The target is a DUF7344 domain-containing protein from Haloferax.

Target sequence: MSTIGSAERSPASTDELFDILGDHRRRAIIAELGSQTSPVTLFGLAGTLSQRDPSHRGLVDEELVVTLHHVHLPKLDRAGLVEYDPSLQLVTFETCISDIGESVSDVESELDAVRDALA

Starting binder sequence: SREIRVRAFQILEEILMLLKEAFSILDMERRRPRPDEFPSPKNRARLEEIIRQIEDLIAELKRVLAQ

Co-folded model of the target and the binder:
């Protein structure tokens, strides 16, 4: 059910999405959260992401926990791509379809800029 | 549905990464001391490929969002 008037978020601009998604770790976070159906704990997310690196197999990357908590999840939360509760250390994927649809015209304009550069 | 939202976001992410590469190539080409060819033939080919990939992805994104 869409929520109007209480939890509504402003869509991230295309420029904001470039900044946020330019970091491969933030892209991996979104991919992992998109595959899950319920809130994920900070340590659960860090554990899952750590397993993608063979050098960390079976271990949680402590630096990743710190940067998720202080850097990545707050950035994603401010952009409305996740909801992160730092007190409970719980995160969910929050991007709605209307936010994505509003980015289409911006993306088309950026593509036109690339085309124009080649003309 | 959740699957539709994830798919749409993955498509958008792919478009944004391709746009980032395109602008990076254009920025590097503008800094070159060779004014006779802009961009180089190799980079022109890559940029043309990026444009076609983004066009296909935008069409797919619109189709997904119409569901």
């Amino acid at each position: 059910m869409s929520t109007i008037g209480s939890a509504e978020r402003s869509p991230a601009s295309t420029d904001e999405l470039f900044d946020i998604l330019g970091d491969h770790r933030r892209r991996a976070i979104i991919a992992e959260l998109g595959s899950q159906t319920s809130p994920v704990t900070l340590f659960g997310l860090a554990g899952t992401l750590s397993q993608r690196d063979p050098s960390h197999r079976g271990l949680v990357d402590e630096e990743l926990v710190v940067t998720l908590h202080h850097v990545h999840l707050p950035k994603l939360d401010r952009a409305g791509l996740v909801e992160y509760d730092p007190s409970l250390q719980l995160v969910t994927f929050e991007t709605c379809i209307s936010d994505i649809g509003e980015s289409v015209s911006d993306v088309e304009s950026e593509l036109d800029a690339v085309r124009d550069a080649l003309a | 549905s959740r699957e539709i939202r994830v798919r749409a976001f993955q498509i958008l992410e792919e478009i944004l990464m391709l746009l980032k590469e395109a602008f990076s190539i254009l920025d590097m080409e503008r800094r070159r001391p060779r004014p006779d060819e802009f961009p180089s033939p190799k980079n022109r080919a890559r940029l043309e490929e990026i444009i076609r990939q983004i066009e296909d992805l935008i069409a797919e994104l619109k189709r997904v969002l119409a569901q």

All structures and effects on binding described here are computed predictions, not laboratory measurements.

The first mutant puts Val6Ser/Phe9Leu/Lys20Asp into the starting binder, which is the template until a mutant surpasses it. On the binder's first helix, Val6 meets target Gly34, Phe9 sits among target Leu21, Ile30 and Leu81, and Lys20 grazes target Phe18. Bearing these substitutions, the binder is predicted to bind less strongly. It cannot be placed reliably on the target, so no contacts explain the loss.

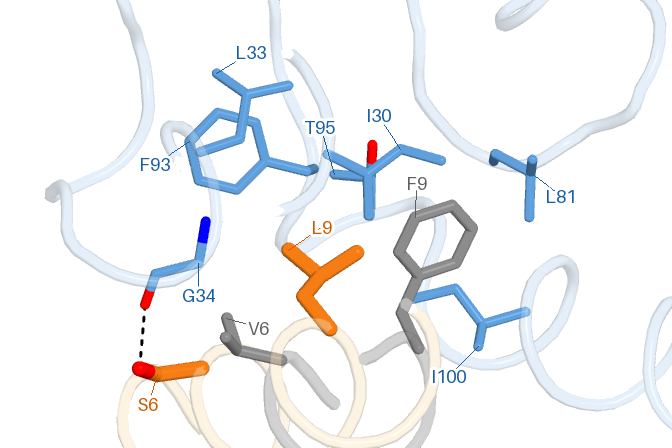
Phe9Leu and Val6Ser, with old side chains gray and new ones orange, near target residues in blue, including Ile30, Gly34 and Leu81. These views use one predicted model apiece and draw its polar contacts as dashes; the text goes by what most predictions agree on, which may be fewer bonds.

Arg2Leu/Leu19Arg/Arg44Gln involves both binder helices. Arg2 hydrogen-bonds to the target backbone at Leu33 and Gln36, Arg44 does so at Leu118, and Leu19 lies against target Glu110. Set against the template, this mutant's predicted binding is far inferior. Its placement is uncertain, but lost hydrogen bonds and a new charge on a nonpolar face could both contribute.

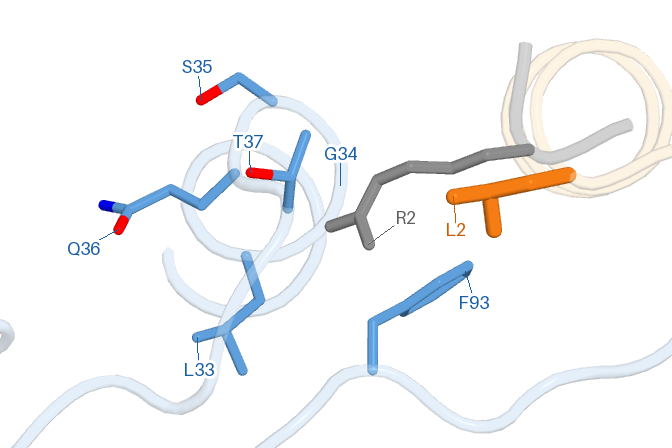
Arg2Leu, overlaid on the template's bound position, near target Leu33 and Gln36.

Glu13Val/Leu26Ile replaces a glutamate that touches target Leu21 and forms a salt bridge with target Arg27, and a leucine resting on target Val114 and Ala117. The pair has essentially no effect on predicted binding, and the template stays. Val13 only brushes target Leu21, Ile26 keeps both partners, and binder Leu19 gains target Val107. The salt bridge appears dispensable, or its loss is offset.

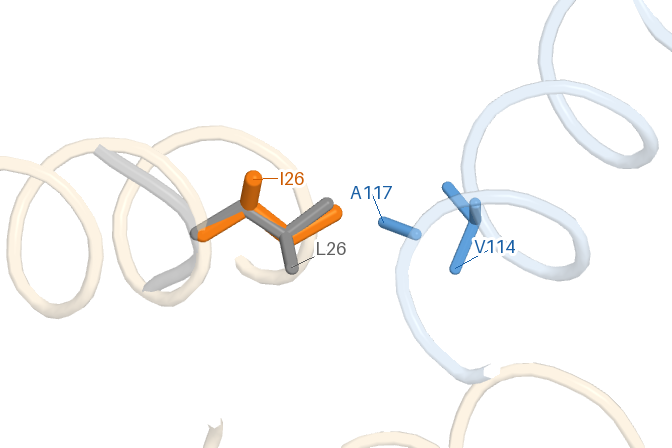
Leu26Ile beside target Val114 and Ala117, with the template overlaid on the mutant's position.

Phe9Asn/Arg44Phe/Leu61Arg alters the binder's contacts with the target's Leu21, Ile30 and Leu81 cluster, Leu118 backbone and Val104, respectively. With these mutations applied, binding is expected to be greatly reduced. No dependable complex emerges. Burying polar groups at two hydrophobic sites is a plausible cost, though it cannot be separated from the loss of binder Arg44.

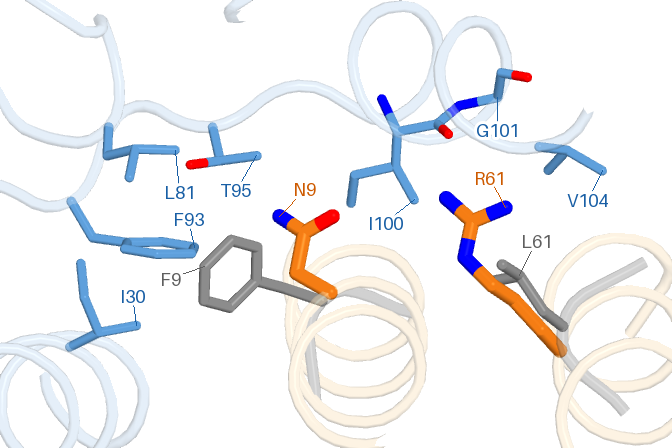
Phe9Asn and Leu61Arg, overlaid on the template's bound position, near target Ile30, Leu81 and Val104.

Gln10Met changes a first-helix residue that has no consistent partner on the target. Bearing this substitution, the binder is predicted to bind with about the same strength, so it is not adopted. Met10 reaches target Ile30 and Ala31, and binder Leu19 picks up target Val107, but these contacts bring no clear benefit in this template.

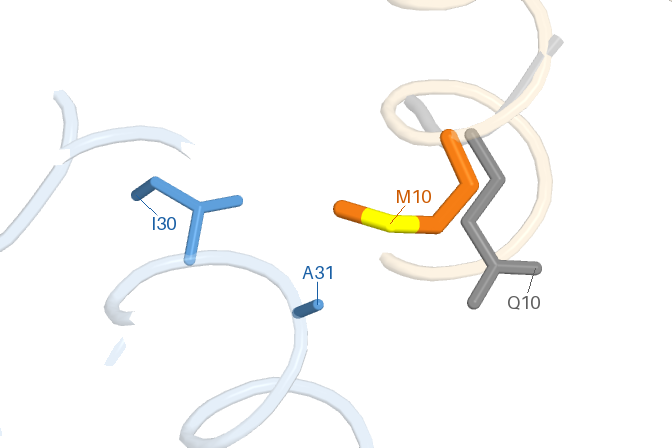
Gln10Met beside target Ile30 and Ala31.

In Leu16Trp/Lys20Ile/Arg44Val, the original leucine lies on target Leu17 and Phe18, the lysine skims that same phenylalanine, and the arginine bonds to the backbone of target Leu118. Compared with the template, the mutant's computed binding is inferior. Its bound arrangement is unresolved, so crowding by tryptophan and the missing hydrogen bond remain only possible causes.

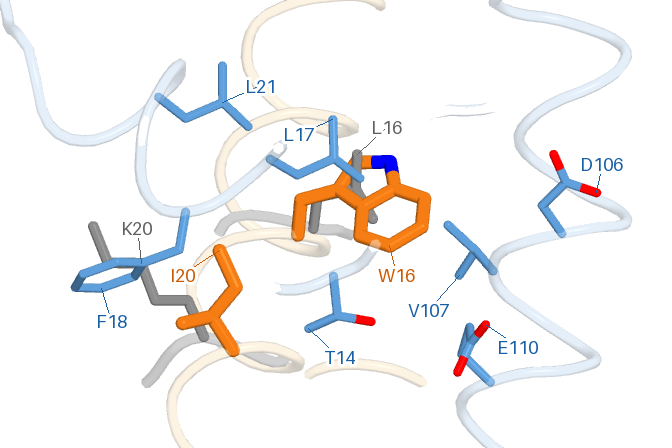
Leu16Trp and Lys20Ile near target Leu17, Phe18 and Leu21.

Leu26Gln/Leu47Phe changes two binder leucines covering the target's C-terminal helix, the first at Val114 and Ala117 and the second at Leu118. The pair sharply weakens predicted binding. There is no trustworthy complex to inspect, but glutamine may be too polar for this patch, or phenylalanine too bulky.

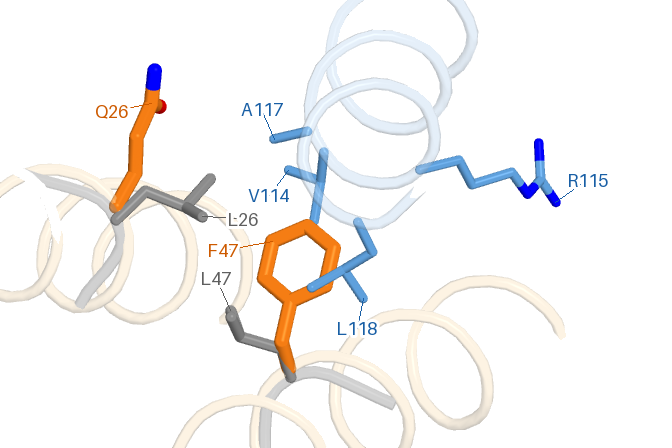
Leu26Gln and Leu47Phe, overlaid on the template's bound position, near target Val114, Ala117 and Leu118.

Val6Ser/Lys20Asp revisits the valine against target Gly34 and the lysine at the edge of target Phe18. With both mutations applied, modelled binding is reduced, and the binder finds no well-defined position. The first mutant's Phe9Leu is therefore not needed to produce a loss, although these two mutations remain confounded.

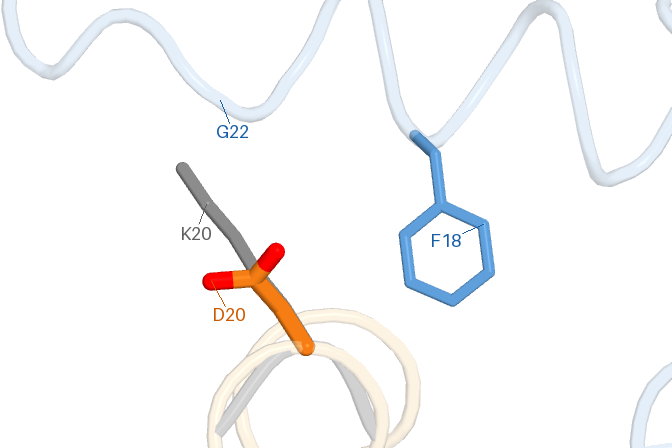
Lys20Asp, overlaid on the template's bound position, near target Phe18 and Gly22.

Phe9Leu/Glu13Val shrinks two binder residues one helical turn apart. Both touch target Leu21, with Phe9 also meeting target Ile30 and Leu81, and Glu13 pairing with target Arg27. Bearing these substitutions, the binder is predicted to bind more strongly and becomes the template. Leu9 retains target Leu21 and Leu81, Val13 lies against target Leu21 and Arg27, and binder Leu16 and Leu19 gain target Thr14 and Val107, respectively. Smaller side chains may let the helix settle better, though neither mutation can take sole credit.

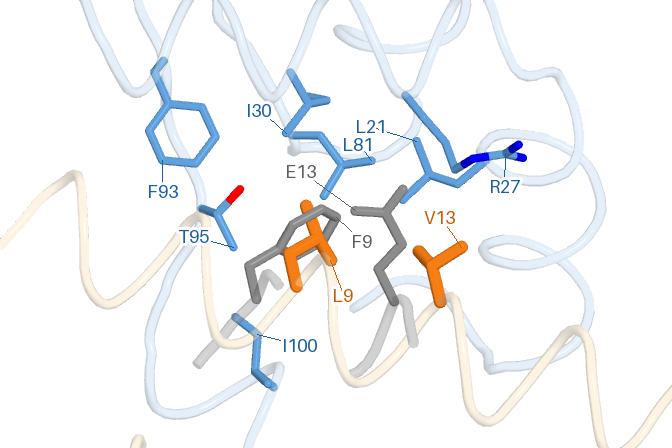
Phe9Leu and Glu13Val near target Leu21, Arg27, Ile30 and Leu81.

Val6Tyr/Lys20Phe introduces two aromatic rings. In this template, Val6 contacts target Gly34 and Phe93, and Lys20 leans on target Phe18. Set against it, the mutant is inferior in predicted binding. Tyr6 meets target Gly34 and Ser35, while Phe20 only grazes target Phe18 and Gly22. Binder Arg5 loses its hydrogen bond to target Thr95, and binder Arg2 and Leu9 also lose contacts, suggesting that added bulk displaces the start of the helix.

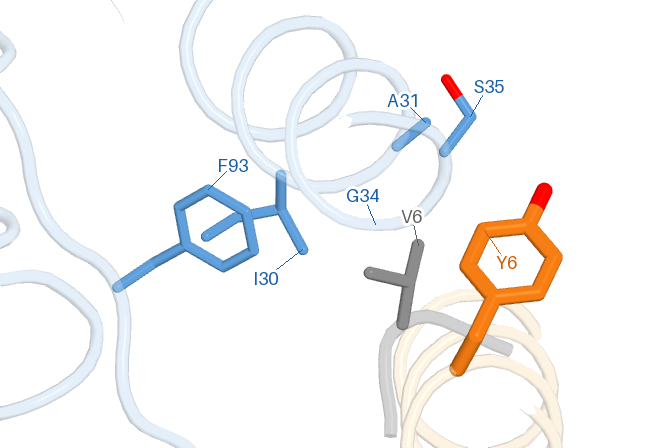
Val6Tyr near target Gly34, Ser35 and Phe93.

Gln10Met returns on the current template, where the glutamine lightly touches target Ala31. The mutation improves predicted binding and is carried forward. Met10 lies against target Arg27 and Ile30, binder Met17 gains target Phe18, and binder Lys20 forms a salt bridge with target Asp15, while binder Val6 leaves target Gly34. Since the same mutation is neutral in the starting binder, its value apparently depends on the changes at binder positions 9 and 13.

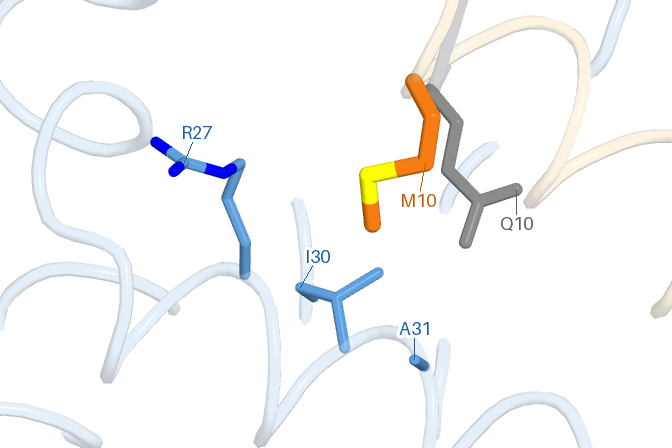
Gln10Met beside target Arg27, Ile30 and Ala31.

Phe23Ile/Ile58Arg replaces a first-helix ring spanning target Glu110, Ala113 and Val114, and a second-helix isoleucine on target Val107 and Glu108. With the pair applied, binding is expected to be reduced. Ile23 scarcely reaches target Glu110. Arg58 forms a salt bridge with target Glu108, but binder Lys62 loses its own, and the new charge sits near target Arg115. The mutant seems to give up nonpolar coverage for no net electrostatic gain.

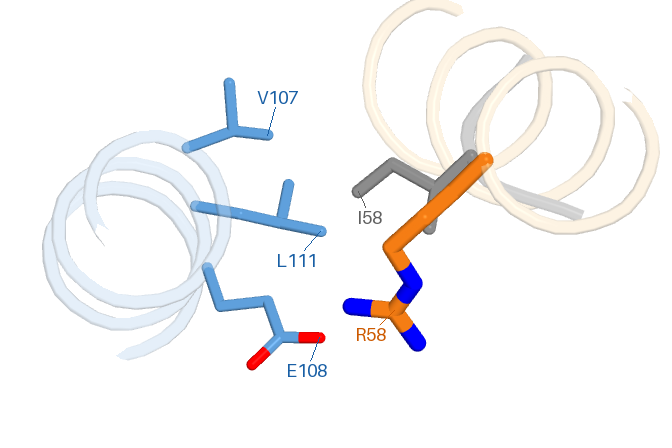
Ile58Arg near target Val107, Glu108 and Leu111.

Lys20Asp alone reverses the charge of a residue that now pairs with target Asp15 and rests on target Phe18. Bearing this substitution, the binder has roughly unchanged predicted affinity, and the template keeps lysine. Asp20 still contacts target Phe18 but lacks the salt bridge, which presumably contributes little.

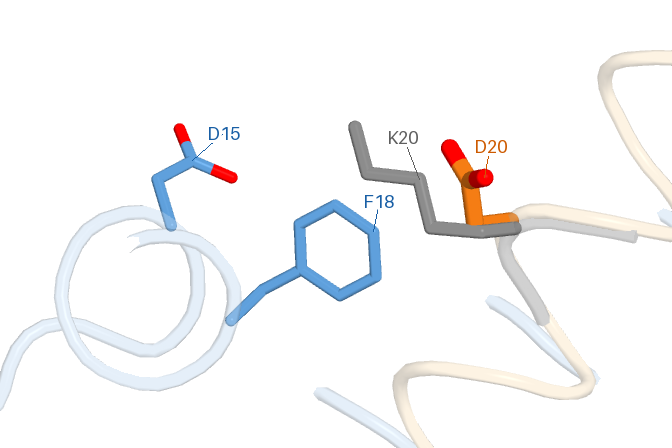
Lys20Asp beside target Asp15 and Phe18.

Met10Ile/Leu65Asn changes the methionine on target Arg27 and Ile30, and the leucine near the binder's C-terminus that covers target Ile97 and Ile100. Relative to the template, computed binding is far inferior. Ile10 makes only glancing contact with target Arg27, and Asn65 keeps only target Ile100. Shorter reach at one site and polarity at the other could each outweigh the contacts gained elsewhere.

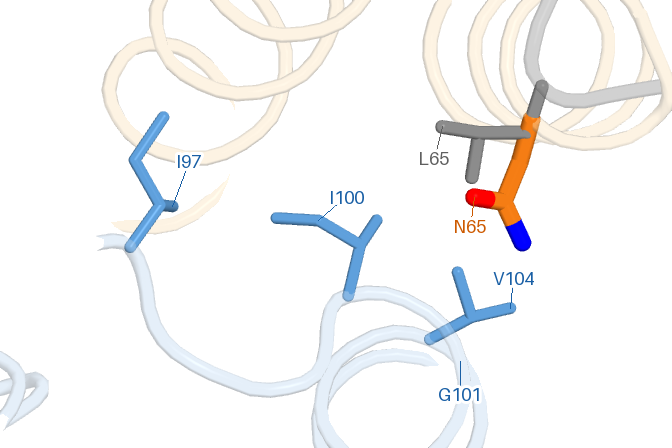
Leu65Asn near target Ile97, Ile100 and Val104.

Leu16Pro/Leu19Phe alters the middle of the binder's first helix, where Leu16 touches target Thr14 and Leu17, and Leu19 touches target Val107 and Glu110. The pair greatly weakens predicted binding. Pro16 contacts target Phe18 instead, while Phe19 adds target Leu111 and Val114. Proline lacks the amide hydrogen a helix relies on, making it the likelier cause, though the mutations are not tested apart.

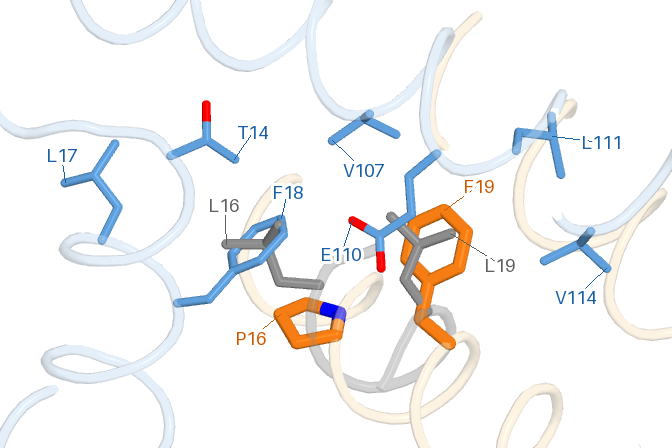
Leu19Phe and Leu16Pro near target Leu17, Phe18, Val107 and Glu110.

Val6Ser by itself replaces a valine now lying against target Ile30 and Phe93. With it applied, modelled binding is reduced. Ser6 keeps target Phe93 and hydrogen-bonds to the backbone of target Ile30, and binder Arg2 gains target Thr37. In this setting, the new bond probably does not repay the loss of valine's nonpolar surface.

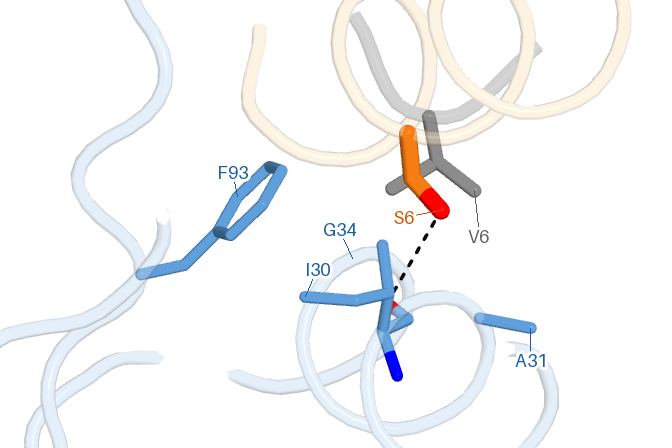
Val6Ser near target Ile30, Gly34 and Phe93.

Arg5Phe/Leu16Phe/Lys20Tyr places rings along the binder's first helix. Arg5 contacts target Phe93 and Ile97 and bonds to the backbone of target Thr95, Leu16 meets target Thr14 and Leu17, and Lys20 engages target Asp15 and Phe18. Bearing these substitutions, the binder is predicted to bind less strongly. Phe5 spreads across a patch including target Leu81, Phe93 and Ile100, Phe16 adds target Phe18 and Val107, and Tyr20 keeps only target Phe18. Broader contact may fail to compensate for the lost backbone hydrogen bond or a poorer fit.

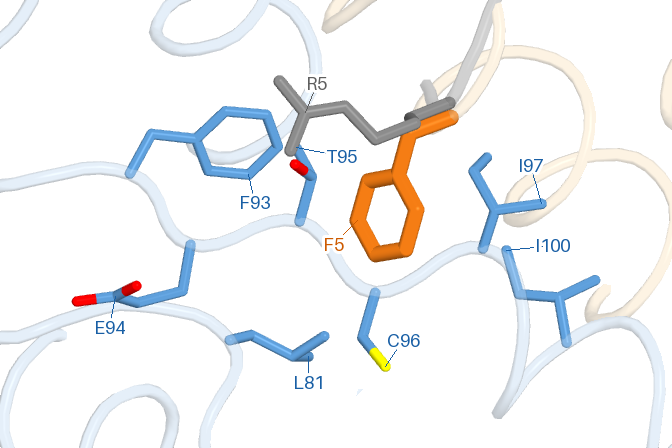
Arg5Phe near target Leu81, Phe93, Thr95 and Ile97.

Val6Ser/Met17Asp/Lys20Asp replaces the valine on target Ile30 and Phe93, the methionine on target Phe18, and the lysine engaging target Asp15 and Phe18. Set against the template, this mutant is superior in predicted binding and replaces it. Asp17 and Asp20 both form salt bridges with target Arg27, while Ser6 only skims target Phe93 and Thr95. Binder Leu9 trades target Leu21 for Ile30 and, along with binder Met10, reaches target Phe93. On the same template, Val6Ser alone is unfavorable and Lys20Asp neutral, which points to Met17Asp, perhaps acting together with them.

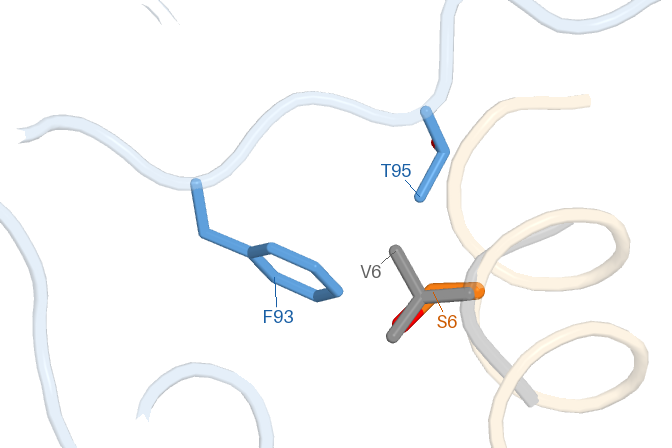
Val6Ser beside target Phe93 and Thr95, with the previous template overlaid on the mutant's position.

This mutant is the best design overall, with predicted binding far better than the starting binder's and a confidently modelled interface. It carries Val6Ser/Phe9Leu/Gln10Met/Glu13Val/Met17Asp/Lys20Asp.

Final binder sequence: SREIRSRALMILVEILDLLDEAFSILDMERRRPRPDEFPSPKNRARLEEIIRQIEDLIAELKRVLAQ

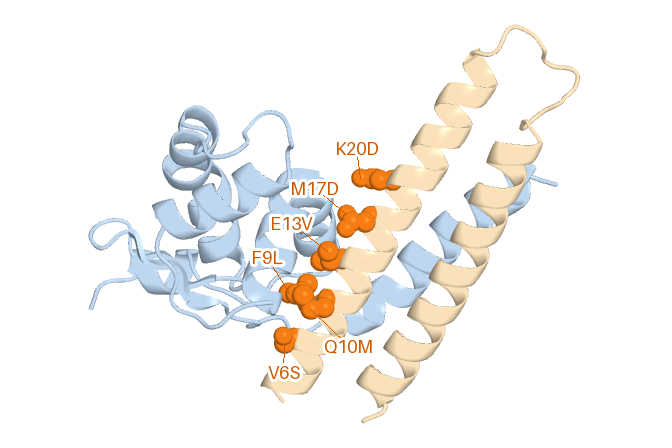
The final complex, with the target pale blue, the binder pale orange and side chains that differ from the start as orange spheres.

For this target, the predictions favor moderately sized nonpolar side chains early in the binder's first helix, followed by acidic ones. Binder Leu9 and Met10 together cover target Ile30, Leu81 and Phe93, while binder Val13, Leu16, Asp17 and Asp20 surround target Arg27. These choices depend on one another: methionine at position 10 helps only after Phe9Leu/Glu13Val, and serine at position 6 succeeds only alongside both aspartates, so it is no general preference.

The predictions also favor keeping binder Leu19, Phe23, Leu26, Leu47, Ile58, Leu61 and Leu65 as a hydrophobic face along the target helix from Ile100 to Leu118. Around it, binder Arg2, Arg5 and Arg44 hydrogen-bond to the target backbone, and binder Glu55 and Lys62 pair with target Arg115 and Glu108, respectively. Support for these positions comes from combined mutations or modelled contacts alone. With that caution, the changes to avoid are polar or charged residues in the hydrophobic face, proline within a helix, removal of the backbone-binding arginines, and added aromatic bulk at binder positions 5, 6, 16 and 20.